The target is a GIY-YIG nuclease family protein from a Patescibacteria bacterium.

Target sequence: MYFVYLLKLVNRKIYTGSTPDIKHRIKEHKLGKCKATKDFRPVKLIWCCIFPKRLQARRFENYLKTGSGQAFRNKRLICN

Starting antibody Fv, numbered sequentially along each chain: VH: EVQLVESGGGLVQPGGSLRLSCATSGYSINDGLAHWMRQAPGKGLEWVAGIDLDDDDISYADSVKGRFTISVDKSKNTLYLQMNSLRAEDTAVYYCARIIVRKYGGKEKVSFVWGQGTLVTVSS VL: DIQMTQSPSSLSASVGDRVTITCRASQDVYGNLNWYQQKPGKAPKLLIYYADKLQSGVPSRFSGSGSGTDYTLTISSLQPEDFATYYCQQYDWTTSTFGAGTKVEIK

Modelled complex:
């Protein structure tokens, strides 16, 4: 099982990632071990989903990083 | 330069109400995290309330929960603390504080900004 | 709720001394910890953020260290202007907790 997740950062940006182990990965972000997020801690897990295959998770992660994917996430995945 | 200016402090009787304001200049109140802190005379710093300005997620210290309300008026670039059912132990200097993000040389850095405080005195 | 236990509550030291102040959190705070200096009648001044990063304009004699639940502020060579009260602060999104403070007095 592979997770795709969204983290809210203090700079208002949303970080998109994928991982087989969501608890371990979020802990790494919190510990400042992740270059993309370490300078904008604390971090907040705001959404995730699960795929049975790694390639499915990677494809969705990559989609969410595109312009259309960001529009989709803002309208459908993040309830503000 | 980002500045936070608190106002609305004063003398009030126990059981009374008071609204504090924190006007922000040099930065939008549309994002980031904002807090109210206080310091009773001769005592240490105490966190009072915090708000996520993007989604209105709010937390309160147990000592003020149910009595104080944090809010924001984005059109006035101002953070508020409505204080009801005031007690003598609420006597303190109240500070607003912001966690903001500014660019330095194309890189974003987090800044922690405090106001200079406003005195609230609750006494008979 | 996270509790911050700061020690000592006060200390006296001479100019030039190495001063160490500690904070212990009731649970892991992941280095989301600030150190402040406060002089009477003034708002707190940020010294250290993310446990070990020196704020711009703060003298290099100030340093921070620690991880997990245990954090330390060090002043390597105490100066007369360092007479103040020092606070640690943990923060986690919309919540925060301060230590009780350490008053540093110059002998």
């Amino acid at each position: 099982m592979y997770f795709v997740y969204l983290l809210k950062l203090v700079n208002r940006k949303i970080y998109t990632g994928s991982t087989p182990d969501i608890k371990h990965r979020i802990k790494e972000h919190k510990l400042g071990k992740c270059k993309a997020t370490k300078d904008f801690r604390p971090v907040k897990l705001i959404w995730c989903c699960i795929f049975p295959k790694r390639l499915q998770a990677r494809r969705f992660e990559n989609y969410l990083k595109t312009g259309s994917g960001q529009a989709f996430r803002n309208k459908r995945l993040i309830c503000n | 330069e980002v500045q936070l200016v608190e106002s609305g402090g004063g003398l009030v009787q126990p059981g009374g109400s008071l609204r504090l304001s924190c006007a922000t200049s040099g930065y939008s109140i549309n994002d980031g995290l904002a807090h109210w802190m206080r310091q009773a005379p001769g005592k240490g710093l105490e966190w009072v309330a915090g708000i996520d300005l993007d989604d209105d997620d709010i937390s309160y210290a147990d000592s003020v929960k149910g009595r104080f309300t944090i809010s924001v008026d984005k059109s006035k670039n101002t953070l508020y603390l409505q204080m009801n059912s005031l007690r003598a132990e609420d006597t303190a200097v109240y500070y607003c504080a912001r966690i903001i993000v500014r660019k330095y040389g194309g890189k974003e850095k987090v800044s922690f900004v405090w106001g200079q405080g406003t005195l609230v005195t609750v006494s008979s | 709720d996270i509790q911050m236990t700061q020690s000592p509550s006060s200390l006296s030291a001479s100019v030039g001394d190495r001063v160490t102040i500690t904070c212990r959190a009731s649970q892991d705070v992941y280095g989301n910890l600030n150190w402040y200096q406060q002089k009477p009648g003034k708002a707190p001044k940020l010294l250290i953020y993310y446990a070990d990063k020196l704020q711009s304009g703060v003298p290099s004699r100030f340093s921070g260290s620690g991880s997990g639940t245990d954090y330390t502020l060090t002043i390597s060579s105490l100066q007369p202007e360092d007479f103040a009260t020092y606070y640690c602060q943990q923060y986690d999104w919309t919540t925060s907790t301060f230590g009780a403070g350490t008053k540093v007095e110059i002998k």

The structures and binding effects described here, however plausible, are computed rather than measured.

## Design 1: light-chain Tyr30

The variant with light-chain tyrosine 30 swapped to arginine is predicted to lose much of its affinity. In CDR-L1, the tyrosine lies against the target's helical Lys27, Lys30 and Leu31. Arginine yields no reliable structure, but losing the ring and placing a positive charge beside two lysines probably both hurt.

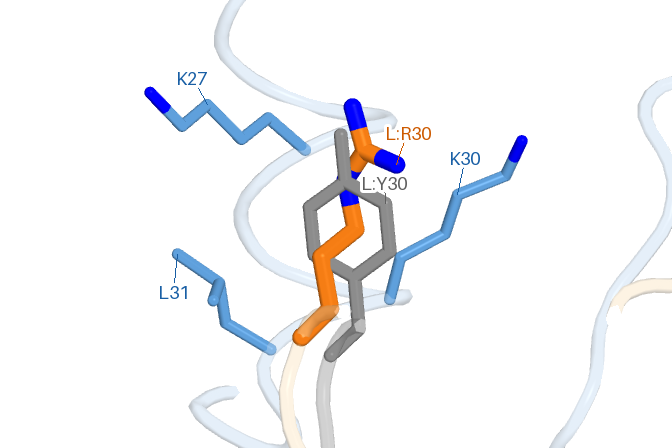
Light-chain tyrosine 30 (gray) to arginine (orange), with target Lys27, Lys30 and Leu31 (blue). Each close-up shows one of several predicted models, with close polar atoms joined by dashes; the description keeps to bonds found in a majority of the models.

## Design 2: light-chain Tyr50

Swapping light-chain tyrosine 50 to tryptophan should leave binding about the same. From CDR-L2, either ring rests on target Asp39 and Arg41 and hydrogen-bonds to the latter's backbone. Both are aromatic hydrogen-bond donors, which may make them interchangeable here.

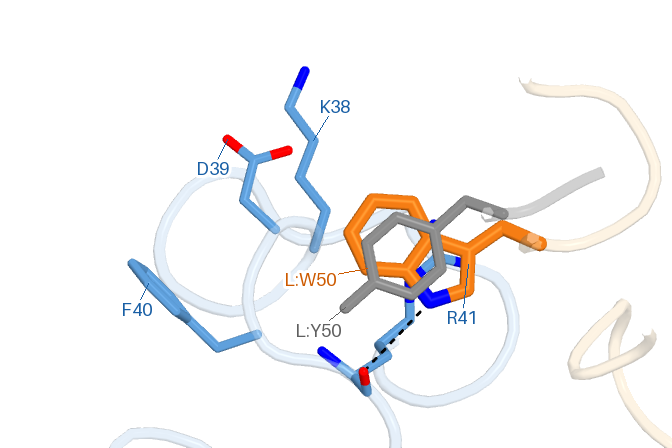
Light-chain tyrosine 50 to tryptophan, with target Asp39, Phe40 and Arg41.

## Design 3: heavy-chain Leu33

The heavy-chain leucine 33 to valine swap is neutral for predicted affinity. This CDR-H1 leucine only grazes target Val10, and the shorter valine makes no lasting contact, so there seems little to lose.

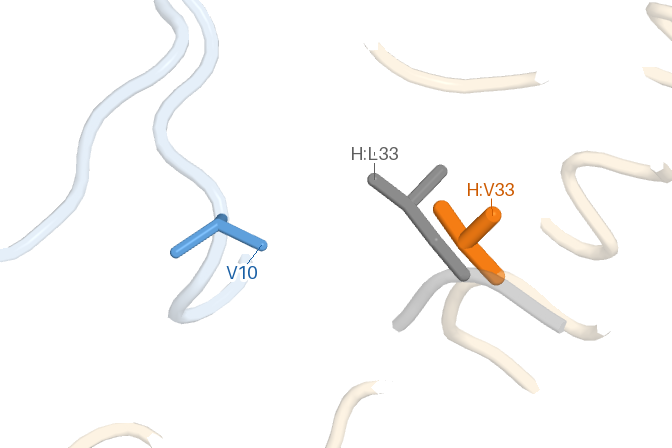
Heavy-chain leucine 33 to valine, with target Val10.

## Design 4: light-chain Tyr30

With light-chain tyrosine 30 swapped to glutamate, modelled binding moves downward. Glutamate still touches target Lys30 and Leu31 but loses Lys27 and forms no salt bridge. Since both charges fare worse than tyrosine, this helix probably favors a broad ring against its nonpolar atoms.

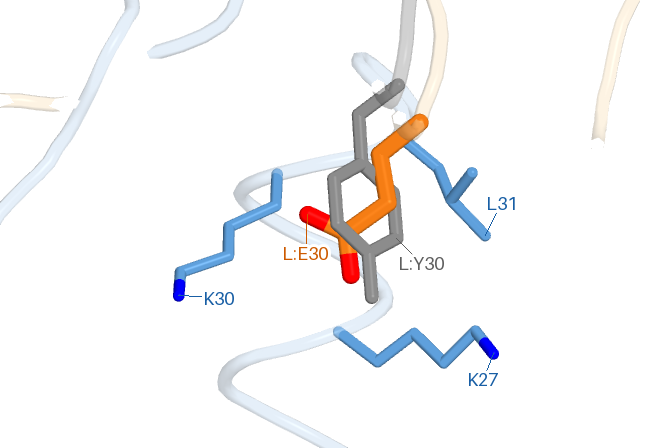
Light-chain tyrosine 30 to glutamate, with target Lys27, Lys30 and Leu31.

## Design 5: heavy-chain Gly32

The heavy-chain glycine 32 to aspartate variant keeps its predicted affinity. The CDR-H1 glycine brushes target Val10 and Arg12, while aspartate finds no steady partner, so its charge apparently goes unused. The starting sequence remains the best design so far.

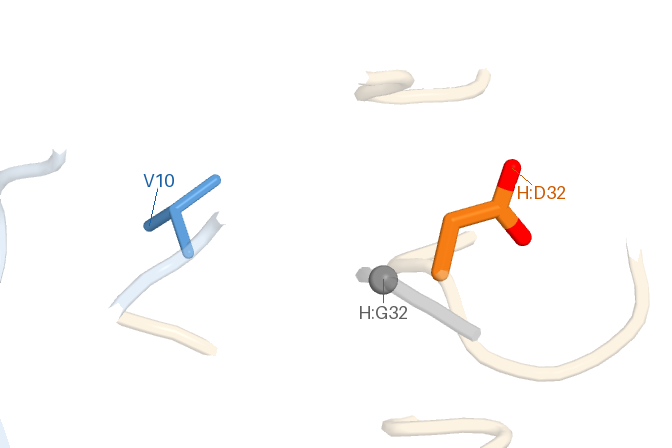
Heavy-chain glycine 32 to aspartate, with target Val10.

## Design 6: light-chain Ser96

Swapping light-chain serine 96 to tryptophan should make binding tighter. Neither residue holds a contact with the target, so the contacts do not explain the gain. The large ring might brace its loop, CDR-L3, but that is conjecture. The swap is carried forward.

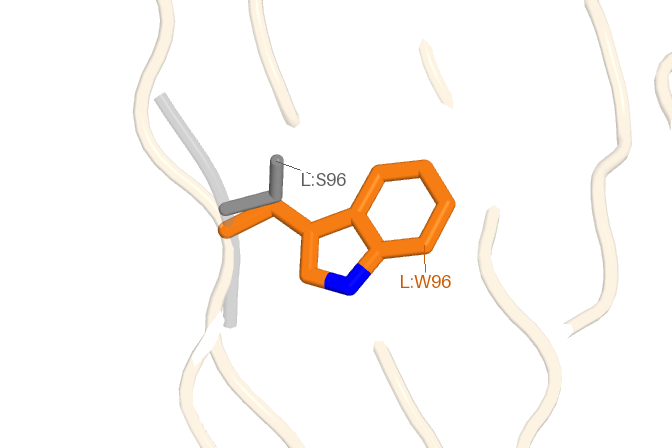
Light-chain serine 96 to tryptophan, with no target residue close enough to draw.

## Design 7: heavy-chain Asn30

The heavy-chain asparagine 30 to aspartate swap has little effect on computed affinity. Neither side chain engages the target steadily from this CDR-H1 position, which probably explains the tolerance. Asparagine stays.

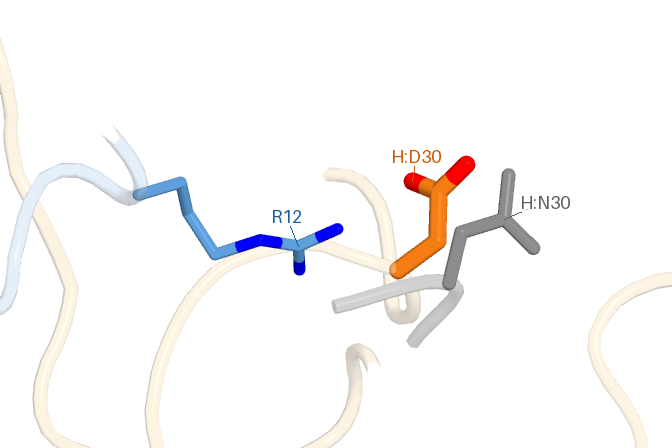
Heavy-chain asparagine 30 to aspartate, with target Arg12.

## Design 8: light-chain Tyr91

After the swap of light-chain tyrosine 91 to tryptophan, modelled binding rises above that of the best design so far. The CDR-L3 tyrosine touches target Pro42, and the larger ring reaches Val10 as well. Target Pro42 also gains contact with light-chain Asn32 and a backbone hydrogen bond from light-chain Trp93.

Fuller coverage of this nonpolar patch plausibly outweighs the losses, which include the contact of heavy-chain Val101 with target Val10. The swap is kept alongside light-chain Trp96.

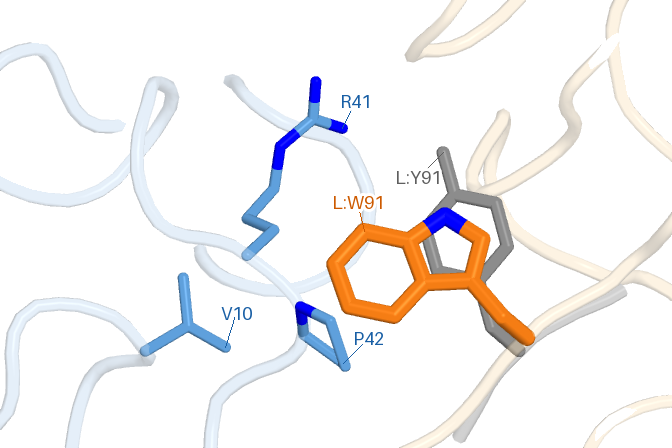
Light-chain tyrosine 91 to tryptophan, with target Val10, Arg41 and Pro42.

## Design 9: heavy-chain Ile100

The heavy-chain isoleucine 100 to leucine variant is expected to keep its affinity. These similar side chains in CDR-H3 both lack a steady target contact, and the swap is not retained.

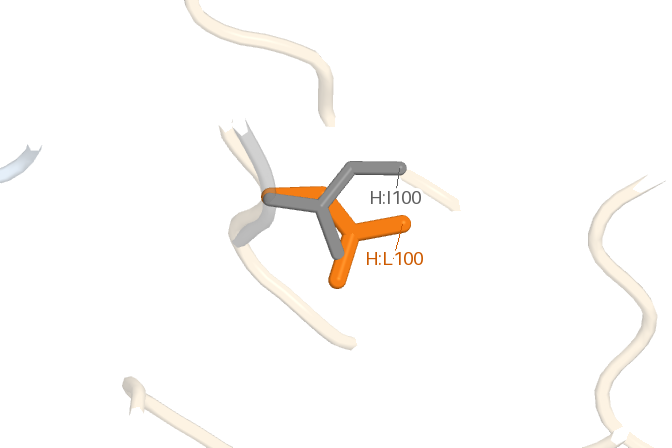
Heavy-chain isoleucine 100 to leucine, with no target residue near enough to show.

## Design 10: heavy-chain Asn30

Swapping heavy-chain asparagine 30 to aspartate, now with light-chain Trp91 present, should again make no real difference. The position still has no stable partner. Heavy-chain Asp54 gains a salt bridge to target Arg12 without evident benefit, and asparagine stays.

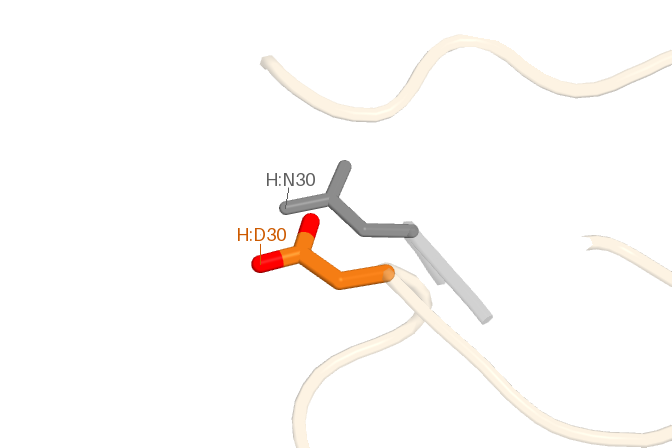
Heavy-chain asparagine 30 to aspartate, with no target residue within drawing range.

## Design 11: heavy-chain Val101

The heavy-chain valine 101 to tyrosine swap reduces predicted affinity. In CDR-H3, valine sits against target Asn11, and tyrosine adds Phe40. However, light-chain Trp93 loses its hydrogen bond to the target's Pro42 backbone while picking up Val43. The bulky ring may shift the surrounding fit, so valine stays.

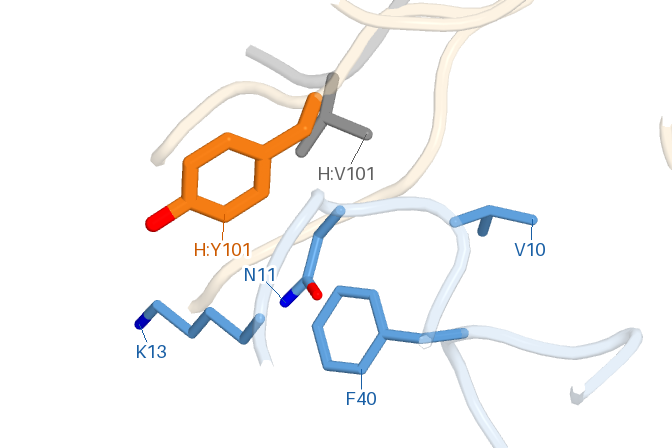
Heavy-chain valine 101 to tyrosine, with target Val10, Asn11 and Phe40.

## Design 12: light-chain Asn32, Gln55 and Trp91

The variant combining light-chain asparagine 32 to leucine, glutamine 55 to glutamate and tryptophan 91 back to tyrosine gains predicted affinity. Light-chain position 32, in CDR-L1, trades target Pro42 for Arg41, whose long hydrocarbon stem may suit leucine. Light-chain position 55, in CDR-L2, has no steady contact before or after.

Light-chain Tyr91 keeps target Pro42 but gives up Val10, which heavy-chain Val101 touches again. No single swap can take the credit, and all three pass into the best design so far.

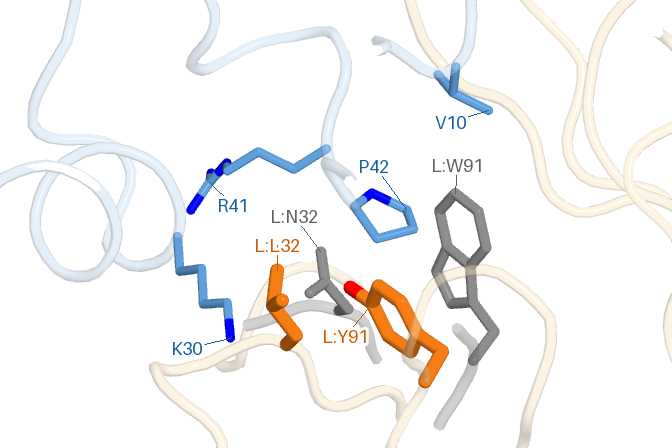
Light-chain asparagine 32 to leucine and tryptophan 91 to tyrosine, with target Val10, Arg41 and Pro42.

## Design 13: heavy-chain Asn30

Swapping heavy-chain asparagine 30 to glutamine should leave binding much as it is. Asparagine now makes a backbone hydrogen bond with target Arg12, which glutamine lacks. Heavy-chain Asp54 also loses its bridge to that arginine, while heavy-chain Asp55 gains one to target Lys44, perhaps compensating. The swap is dropped.

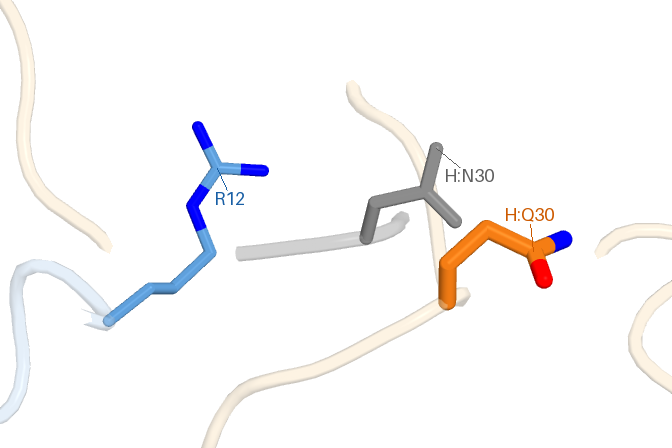
Heavy-chain asparagine 30 to glutamine, with target Arg12.

## Design 14: swaps in both chains

With heavy-chain leucine 33 to arginine, heavy-chain glutamate 108 to leucine and light-chain aspartate 92 to serine, modelled binding falls. Heavy-chain Leu33 now rests on target Val10, which arginine only skims. Heavy-chain position 108, in CDR-H3, keeps target Phe40, while light-chain position 92, in CDR-L3, loses a faint touch on target Pro42.

Heavy-chain Asp31 also loses its salt bridge to target Arg12. Removing two acids and adding a base may suit this basic surface poorly, though the effects cannot be separated. None is kept.

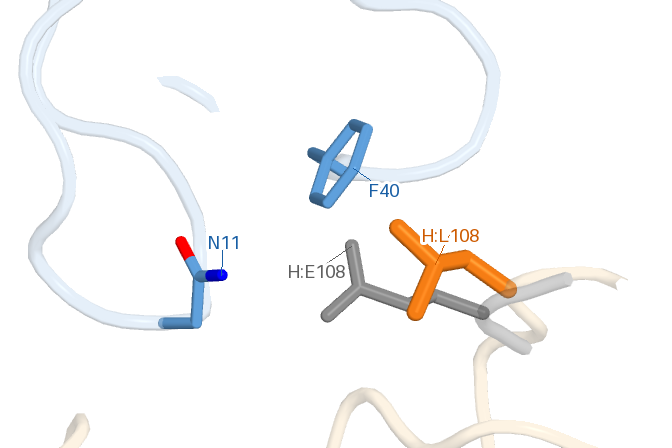
Heavy-chain glutamate 108 to leucine, with target Asn11 and Phe40.

## Design 15: light-chain Asp28, Leu32 and Tyr91

The variant with light-chain aspartate 28 to tyrosine, leucine 32 to valine and tyrosine 91 to phenylalanine suffers a large loss of predicted affinity. The first swap removes a CDR-L1 acid that brushes target Lys27. Valine scarcely reaches target Arg41, and phenylalanine keeps target Pro42 but lacks a hydroxyl.

Heavy-chain Val101 also parts from target Val10 and Phe40. Looser packing may outweigh polar contacts gained elsewhere, but no one swap can be blamed. All are discarded.

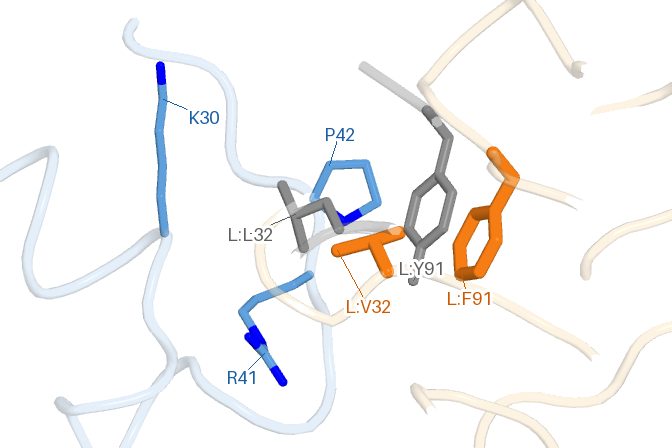
Light-chain leucine 32 to valine and tyrosine 91 to phenylalanine, with target Lys30, Arg41 and Pro42.

## Design 16: swaps in CDR-H2 and CDR-L1

After heavy-chain aspartate 54 to tyrosine, heavy-chain aspartate 57 to serine and light-chain leucine 32 to proline, computed binding drops below that of the best design so far. The two acids form salt bridges to target Lys8, Arg12 and Lys44. Tyrosine instead offers packing and hydrogen bonds to the target's Val10 and Arg12 backbone, while serine hardly reaches Lys44. Proline touches target Arg41 and Pro42.

The lost charge pairs may matter most, although proline could also strain its loop. These swaps are not retained.

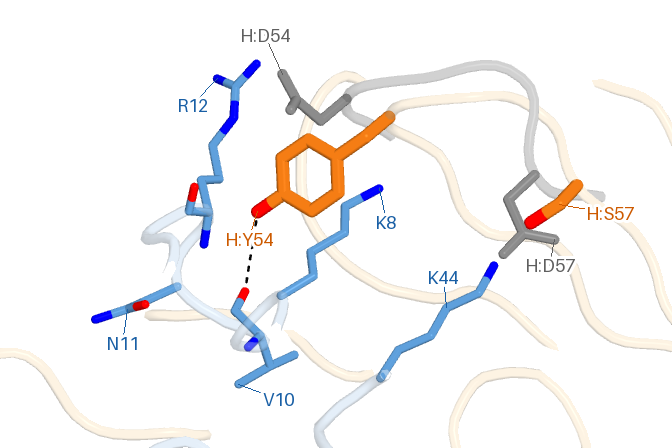
Heavy-chain aspartate 54 to tyrosine and aspartate 57 to serine, with target Lys8, Val10, Arg12 and Lys44.

## What the predictions favor

Design 12 is the best overall and is predicted to bind far better than the start. It differs by light-chain asparagine 32 to leucine, glutamine 55 to glutamate and serine 96 to tryptophan.

Final sequence: VH: EVQLVESGGGLVQPGGSLRLSCATSGYSINDGLAHWMRQAPGKGLEWVAGIDLDDDDISYADSVKGRFTISVDKSKNTLYLQMNSLRAEDTAVYYCARIIVRKYGGKEKVSFVWGQGTLVTVSS VL: DIQMTQSPSSLSASVGDRVTITCRASQDVYGLLNWYQQKPGKAPKLLIYYADKLESGVPSRFSGSGSGTDYTLTISSLQPEDFATYYCQQYDWTTWTFGAGTKVEIK

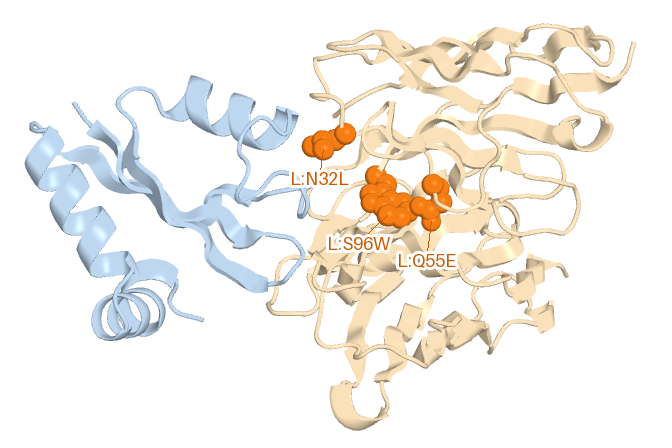
The final complex, with the target pale blue, the binder pale orange and side chains that differ from the start as orange spheres.

The predictions favor aromatic and nonpolar side chains on the light chain: Tyr30 against the target helix, Leu32 and Tyr50 on target Arg41, Tyr91 on target Pro42, and Trp93 across target residues 8 to 10 and 42 to 44. Light-chain Trp96 helps without a steady contact.

On the heavy chain, they favor acids at 31, 52, 54, 55 and 57, facing the target's strand residues Lys8, Arg12 and Lys44. Aliphatic heavy-chain Leu33, Ile99 and Val101 cover target Val10.

They argue against a charged residue at light-chain 30 and a bulky ring at heavy-chain 101. Less directly, the combined swaps caution against shortening light-chain Leu32 or stripping away the acids that face this positively charged surface.